The surface this binder covers is built mostly from strands and the loops between them, with a run of acidic side chains along one stretch and a mix of polar and hydrophobic ones nearby. It belongs to a bacterial DUF2218 domain-containing protein, and the binder is a nanobody. Every structure and every effect on binding described here is computed, not measured.

The target sequence: MMKSTTQIETVEGKRIAKRLLNHWKHKFEVEETEIYSKILMPTATVTLTAQQQHLEVIIENQQDDVERLEQVVIDHLNRMAQQEFAANWTHQE

The starting nanobody: ELQLVESGGGLVQAGGSLTVSCAASGRTFNLDFIGWSRQAPGKERELVAGILPEEYITYADSVKGRFTISRDNAKNTLYLQMNSLKPEDTAMYYCAAIRKATTSDRVKFPSHYWGQGTQVTVSG

Predicted starting complex, target first:
């Protein structure tokens, strides 16, 4: 299992996470809490935790090619926020 | 049923340190989150620190470098070490846990458990 994490600089993390969760709930199972939003994909889990000045994104991926899902997540966050985010991913096993 | 009981709050002067504890009892496994939130008078409750699956630890920006979350699985106890305390840290501190949802619904609302809180007051 590979874990990817990034912190997206935004003060609108809760709004962006909610929009992404609402977008993906039609395709994937989702969990919504006061602390995080989670999207459960067949071979990965995406967890979004909003802080005051950033949105923490955690991807737990069972597949070896993690960069594809990282890019999918960022592309969707960009669309939900209508802006381009810079993402620097940290990886661990 | 999972129960959470906080302790260790009190009055401390600015710059001081304090540790709050959360004793967990009942079913303490299959958690997607265990951590600390706080609520100051007139403010919304905010996440302070948490442990997510695979030992990922998150901190609020306002406490990074000053607070440390840890847990002792043998004692089923969660700790928050608070150093360099400031008056704005004054709040009721709540232990919180989220259990993985077991329903088959596409949109899941996992069970949320809260303790009664322990008051931390930082005098300037």
């Amino acid at each position: 299992m590979m874990k990817s994490t990034t912190q997206i600089e935004t003060v609108e993390g809760k709004r962006i996470a909610k929009r992404l969760l609402n977008h993906w709930k039609h395709k994937f199972e989702v969990e919504e809490t006061e602390i995080y939003s989670k999207i459960l994909m067949p071979t990965a889990t995406v967890t979004l935790t909003a802080q005051q000045q950033h949105l923490e994104v955690i991807i737990e991926n069972q597949q070896d090619d993690v960069e594809r899902l990282e890019q999918v997540v960022i592309d969707h966050l960009n669309r939900m926020a209508q802006q381009e985010f810079a993402a620097n991913w940290t990886h661990q096993e | 049923e999972l129960q959470l009981v906080e302790s260790g709050g009190g009055l401390v002067q600015a710059g001081g340190s304090l540790t709050v504890s959360c004793a967990a009892s009942g079913r303490t496994f299959n958690l997607d989150f265990i951590g600390w939130s706080r609520q100051a008078p007139g403010k919304e409750r905010e996440l302070v620190a948490g442990i997510l699956p695979e030992e990922y630890i998150t901190y609020a920006d306002s406490v990074k470098g000053r607070f440390t979350i840890s847990r002792d699985n043998a004692k089923n106890t969660l700790y928050l070490q608070m150093n360099s305390l400031k008056p704005e840290d004054t709040a009721m501190y709540y232990c919180a846990a989220i259990r993985k949802a077991t329903t088959s619904d596409r949109v899941k609302f996992p069970s949320h458990y809260w303790g009664q809180g322990t008051q931390v007051t930082v005098s300037g």

Residues are numbered sequentially along each chain, not by an antibody scheme.

We start with a design that has no reliable pose, so we cannot say what its CDR3 residue K108 touches. Does K108R make it bind the target better? Yes, predicted binding goes up sharply, and this becomes the running best. R108 packs against target E29 and E31 and forms salt bridges with both, while its backbone hydrogen-bonds to the backbone of target V30 and E32. Arginine's broad charged group probably spans the two carboxylates better than lysine can, holding CDR3 alongside the target strand.

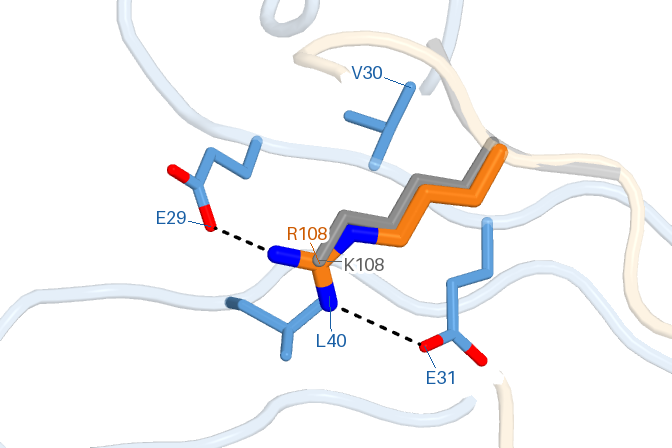
K108R beside target E29, V30, E31 and L40, with the old side chain gray, the new one orange and target residues blue. Dashes in these pictures mark polar contacts in a single prediction; the discussion ignores those that don't recur across predictions.

In CDR2, binder Y59 only grazes target Q51. Is the interaction likely to be reinforced by Y59F? No, it is likely undermined severely, and tyrosine stays. The variant has no dependable pose. Only a hydroxyl is removed, and that faint contact does not explain so large a loss.

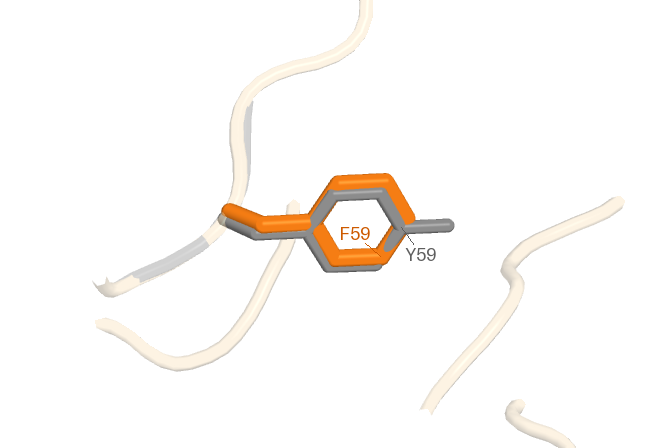
Y59F, with no target residue near enough to draw.

Binder H112, in CDR3, rests against target T33 and E34 and hydrogen-bonds to the E34 backbone. Should we expect H112E to boost binding? Yes, a boost is likely, and the swap is carried forward. Glutamate keeps the same contacts. Elsewhere, binder E46, D61 and W114 gain packing against target Q52, H54 and I35 respectively, while binder E54 loses a backbone hydrogen bond to target K3. The benefit may come from the framework settling closer.

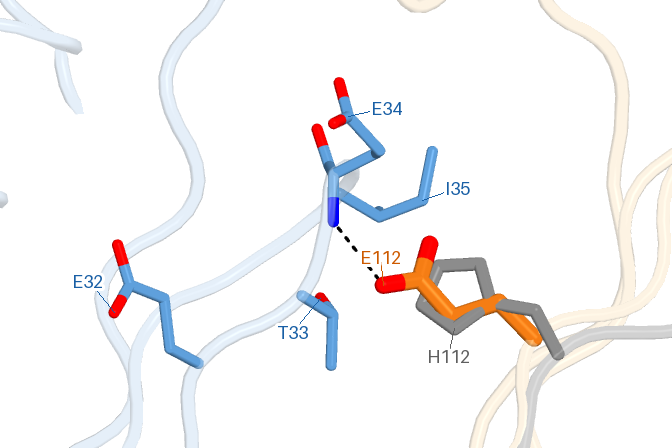
H112E with target E32, T33, E34 and I35.

Binder L52 in CDR2 brushes target Y36, E56 and I58, and binder V107 in CDR3 packs against target K25 and V30. Do L52I and V107L together improve binding? No, the variant is predicted to bind far worse, and neither is kept. I52 just reaches target I58, and L107 finds no lasting partner. Binder R106 and R108 lose hydrogen bonds to the target backbone, and binder F109 leaves target E32. New framework salt bridges to target K14 and E34 do not compensate. Disturbed CDR3 pairing is a plausible cause, though this trial cannot separate the swaps.

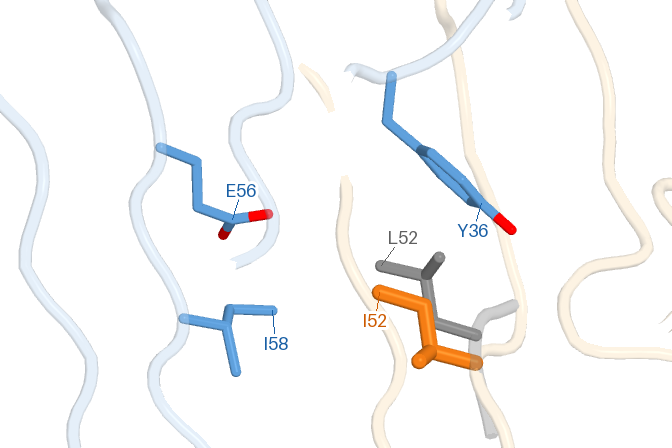
L52I with target Y36, E56 and I58.

Binder E55 in CDR2 has no steady target contact, and binder D105 in CDR3 only skims target E29. Are E55D and D105V likely to reinforce the interaction? Yes, it is likely reinforced, and both join the running best. The direct contacts hardly change, but binder R45 gains a salt bridge with target E34, even as binder E112 comes close to that same acid. Removing a negative charge near target E29 may help, although the contacts do not settle the cause.

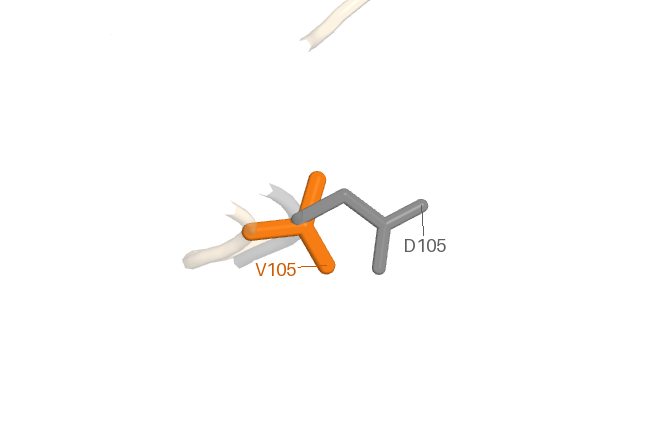
D105V, with no target residue within drawing range.

Binder F33 in CDR1 lies against target I35, while binder T58 in CDR2 hydrogen-bonds to target Q51 and E56. Should we expect a boost from F33Q with T58Y? No, expect a steep decline, so the running best stands. The variant cannot be placed on the target with confidence. Glutamine may cover the isoleucine poorly, tyrosine may be too bulky for threonine's polar niche, or both.

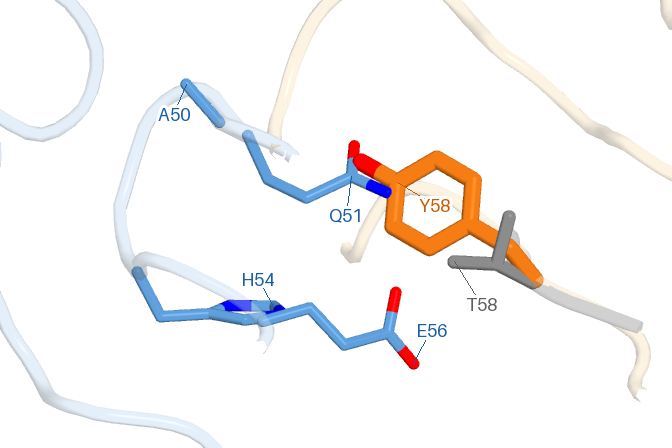
T58Y, laid onto the earlier design's pose, with target A50, Q51, H54 and E56.

Binder P53 in CDR2 scarcely reaches target K3, and binder F109 in CDR3 packs against target E32. Do P53L and F109R make the nanobody bind better? Yes, predicted binding rises greatly, and both are kept. L53 packs against target I58, and R109 forms a salt bridge with target E32. Binder L52 moves from target Y36 onto T49 and I58, while binder D32 takes up packing against Y36. A fuller hydrophobic patch and a new charge pair could each contribute.

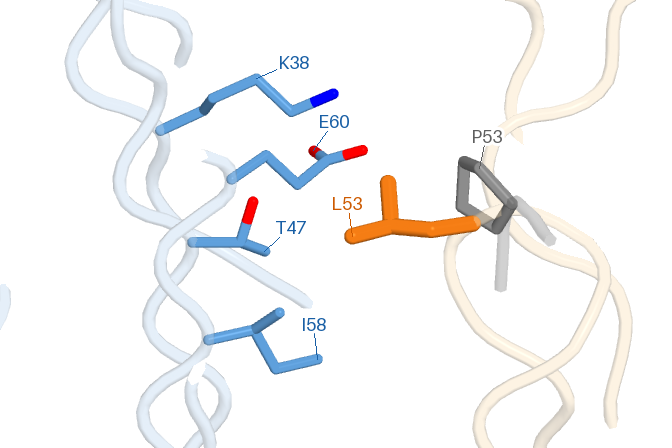
P53L with target K38, T47, I58 and E60.

With binder L52 now seated on target T49 and I58, is L52M likely to strengthen the interaction? No, it is likely weakened, and leucine remains. Methionine lies against target Y36 instead. Binder D32 loses its packing there, as does binder T58 against target E56. The longer, unbranched chain seems to reach the wrong spot and displace a neighbor.

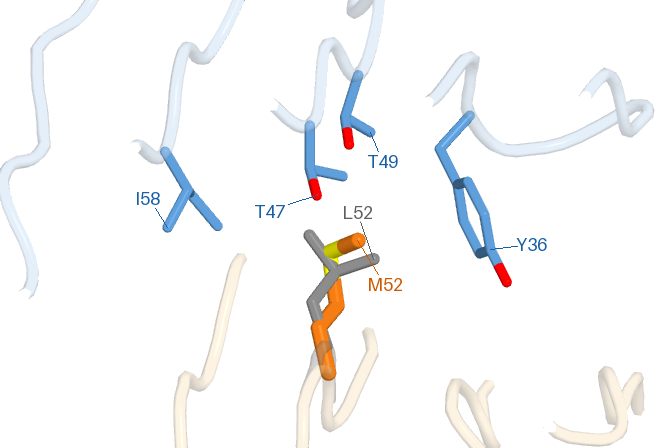
L52M with target Y36, T47, T49 and I58.

In CDR1, binder D32 packs against target Y36 and forms a salt bridge with target K38, despite the like charge of target E31 nearby. Binder V105 grazes target E29. Should we expect D32S and V105A to boost binding? No, expect a decline, and the pair is dropped. S32 meets a different patch, hydrogen-bonding to the backbone of target K27 and packing against F28 and P42, while A105 has no stable contact. Binder E46 and R106 lose hydrogen bonds to target Q52 and K27 respectively. The aspartate may help orient the nanobody, though it is not tested alone.

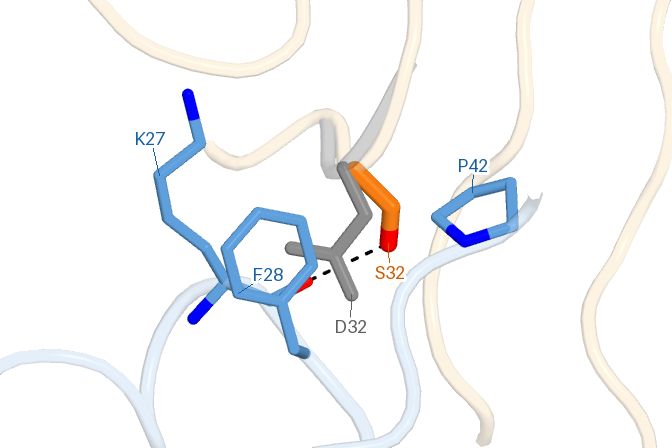
D32S, with the old binder laid onto the new pose, beside target K27, F28 and P42.

Binder V105 still sits at the fringe of target E29, and binder R109 pairs with target E32. Does V105A with R109Y improve binding? No, predicted binding stays about the same, and the running best is unchanged. A105 grazes E29, and Y109 packs against E32. The salt bridge therefore looks replaceable, which hints, without proving it, that P53L mattered more in the earlier pair.

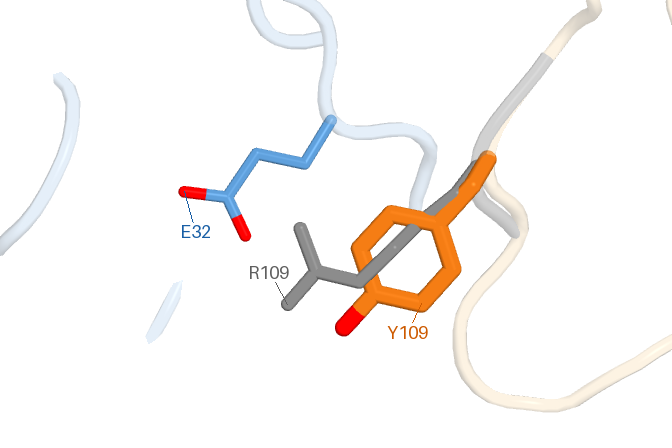
R109Y with target E32.

Return to binder L52, resting on target T49 and I58. Is L52I alone likely to reinforce the interaction? No, it is likely left as is, and we keep leucine. Isoleucine holds both contacts, so either branched side chain seems to fit. That casts suspicion on V107L in the earlier double swap, although the surrounding design has since changed.

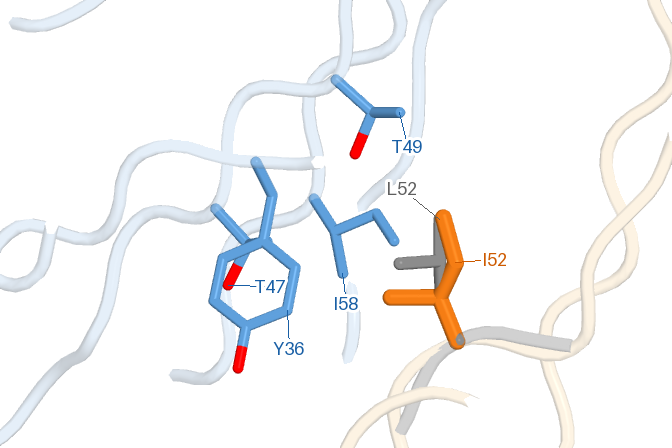
L52I with target Y36, T47, T49 and I58.

Binder Y56, in CDR2, lies across target T5, E56 and I58 and hydrogen-bonds to that glutamate. Should we expect Y56K to boost binding? No, expect a decline, so tyrosine is retained. Lysine keeps only the contact with I58. Binder L52 also loses target I58, and binder T58 loses its hydrogen bond to target Q51 and its packing against target E56. The ring and hydroxyl probably organize this part of CDR2 in a way a flexible charged chain cannot.

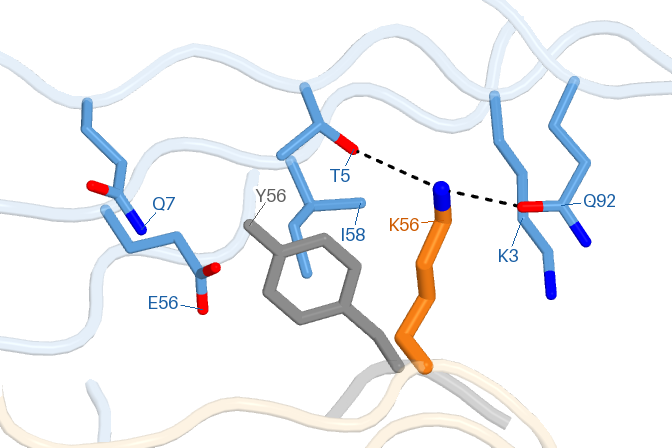
Y56K with target K3, T5, Q7, E56, I58 and Q92.

Binder L52 and L53 both press on target I58, with L52 also covering target T49. Do L52S and L53D make the nanobody bind better? No, modelled binding is far worse, and both are discarded. Neither new residue holds a target contact. Binder D55 loses the salt bridge it now makes with target K3, and binder E54 approaches the like charge of target E60. Small polar side chains presumably leave the hydrophobic patch uncovered, and the extra acid may add repulsion.

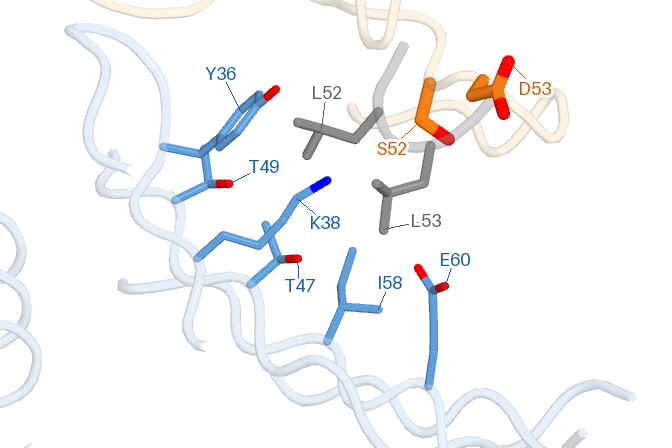
L52S and L53D with target Y36, K38, T47, T49, I58 and E60.

Suppose binder L53 stays, and we change L52, on target T49 and I58, along with binder V105, at the edge of target E29. Are L52G and V105A likely to reinforce the interaction? No, it is likely undermined, and the running best holds. G52 makes no steady contact, while A105 still grazes E29. Binder D32 loses target Y36 and K38, and binder L47 loses target Q51. Since V105A appears in a neutral variant too, the missing leucine side chain is the likelier cause.

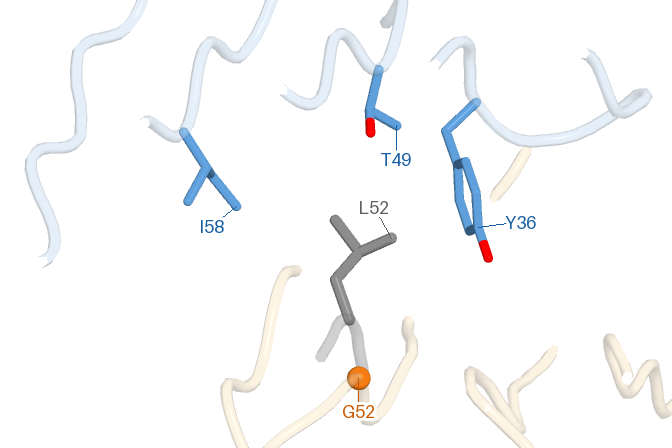
L52G with target Y36, T49 and I58.

Binder F33 covers target I35, and binder P110 in CDR3 packs against target E31 and T33. Should we expect a boost from F33V and P110R? No, expect a large decline, and neither is adopted. The nanobody takes a different pose, with V33 against target K27 and F28 and R110 only brushing target E29. The aromatic ring, the rigid proline or both probably help fix the original orientation.

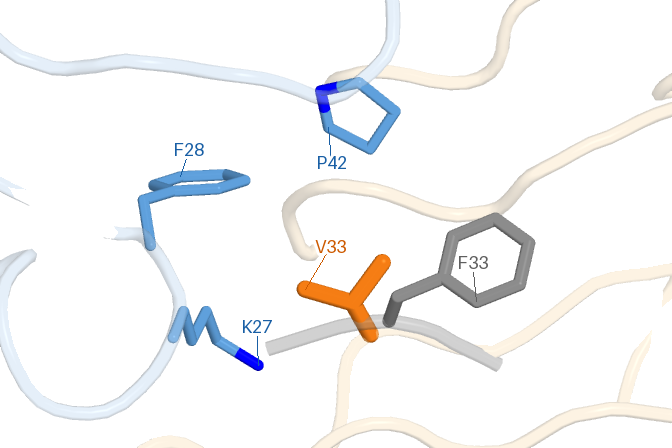
F33V, with the old binder laid onto the new pose, beside target K27, F28 and P42.

Binder S104, in CDR3, hydrogen-bonds to target E29. Does S104H improve binding? No, computed binding stays about the same, so serine remains. Histidine only skims E29, which suggests that the hydrogen bond contributes little.

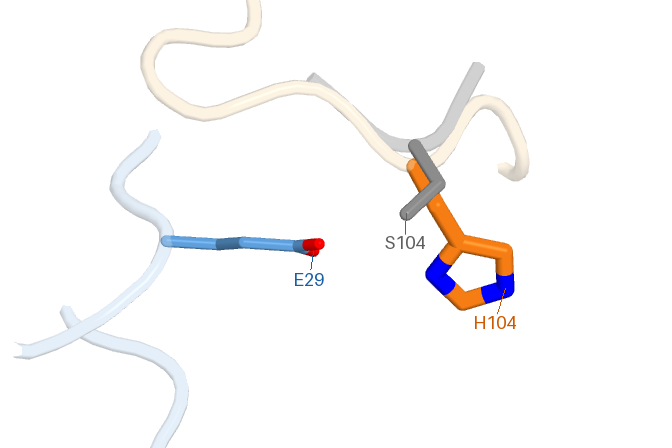
S104H with target E29.

Take that same serine, bonded to target E29, together with binder V105, which lightly touches the same acid. Are S104R and V105G likely to reinforce the interaction? No, it is likely left as is, and neither is carried forward. R104 finds no steady partner, and G105 still grazes E29. A positive charge near an acidic patch apparently adds little unless it is positioned to pair.

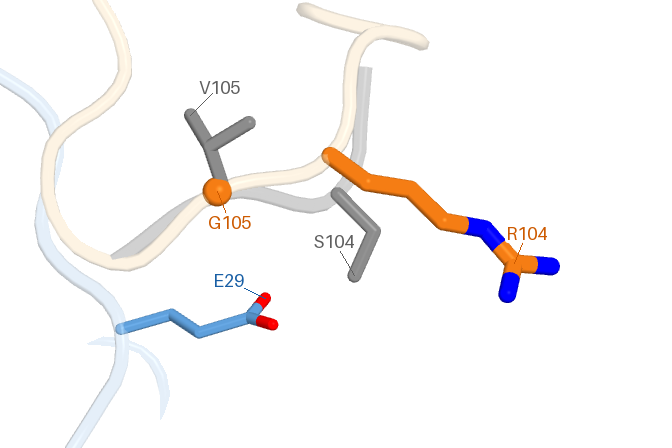
S104R and V105G with target E29.

The best design overall carries K108R, H112E, E55D, D105V, P53L and F109R. It has a confidently modelled interface and is predicted to bind far better than the start.

Its sequence: ELQLVESGGGLVQAGGSLTVSCAASGRTFNLDFIGWSRQAPGKERELVAGILLEDYITYADSVKGRFTISRDNAKNTLYLQMNSLKPEDTAMYYCAAIRKATTSVRVRRPSEYWGQGTQVTVSG

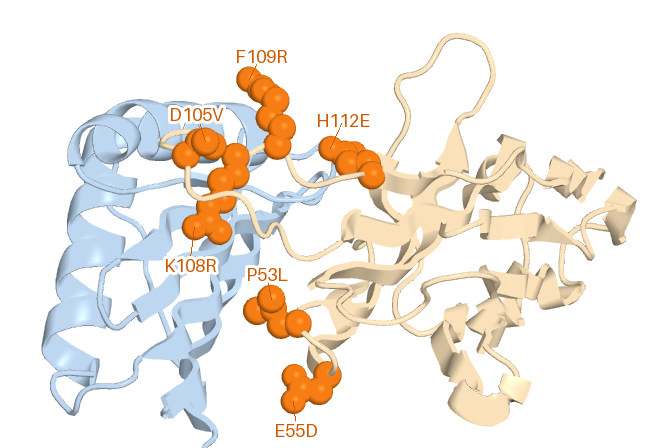
The whole final complex, with the target pale blue, the binder pale orange and side chains that differ from the start as orange spheres.

So what does this target want from a binder? Along its acidic stretch, the predictions favor a CDR3 that pairs backbone to backbone with target V30 and E32, with arginine at binder position 108 bridging target E29 and E31. They prefer glutamate to histidine at binder 112, accept arginine or tyrosine at 109, and tolerate several side chains at 104 and 105.

Over target T49 and I58, they favor a hydrophobic CDR2, with leucine or isoleucine at binder 52, probably leucine at 53, and tyrosine at 56. Tyrosine is also strongly preferred to phenylalanine at binder 59, for reasons the contacts leave open. The predictions argue against small, polar or long unbranched side chains at binder 52, and against charges at 53 or 56. They also favor keeping binder D32, F33, T58, V107 and P110, though the evidence for those, as for position 53, comes only from paired swaps.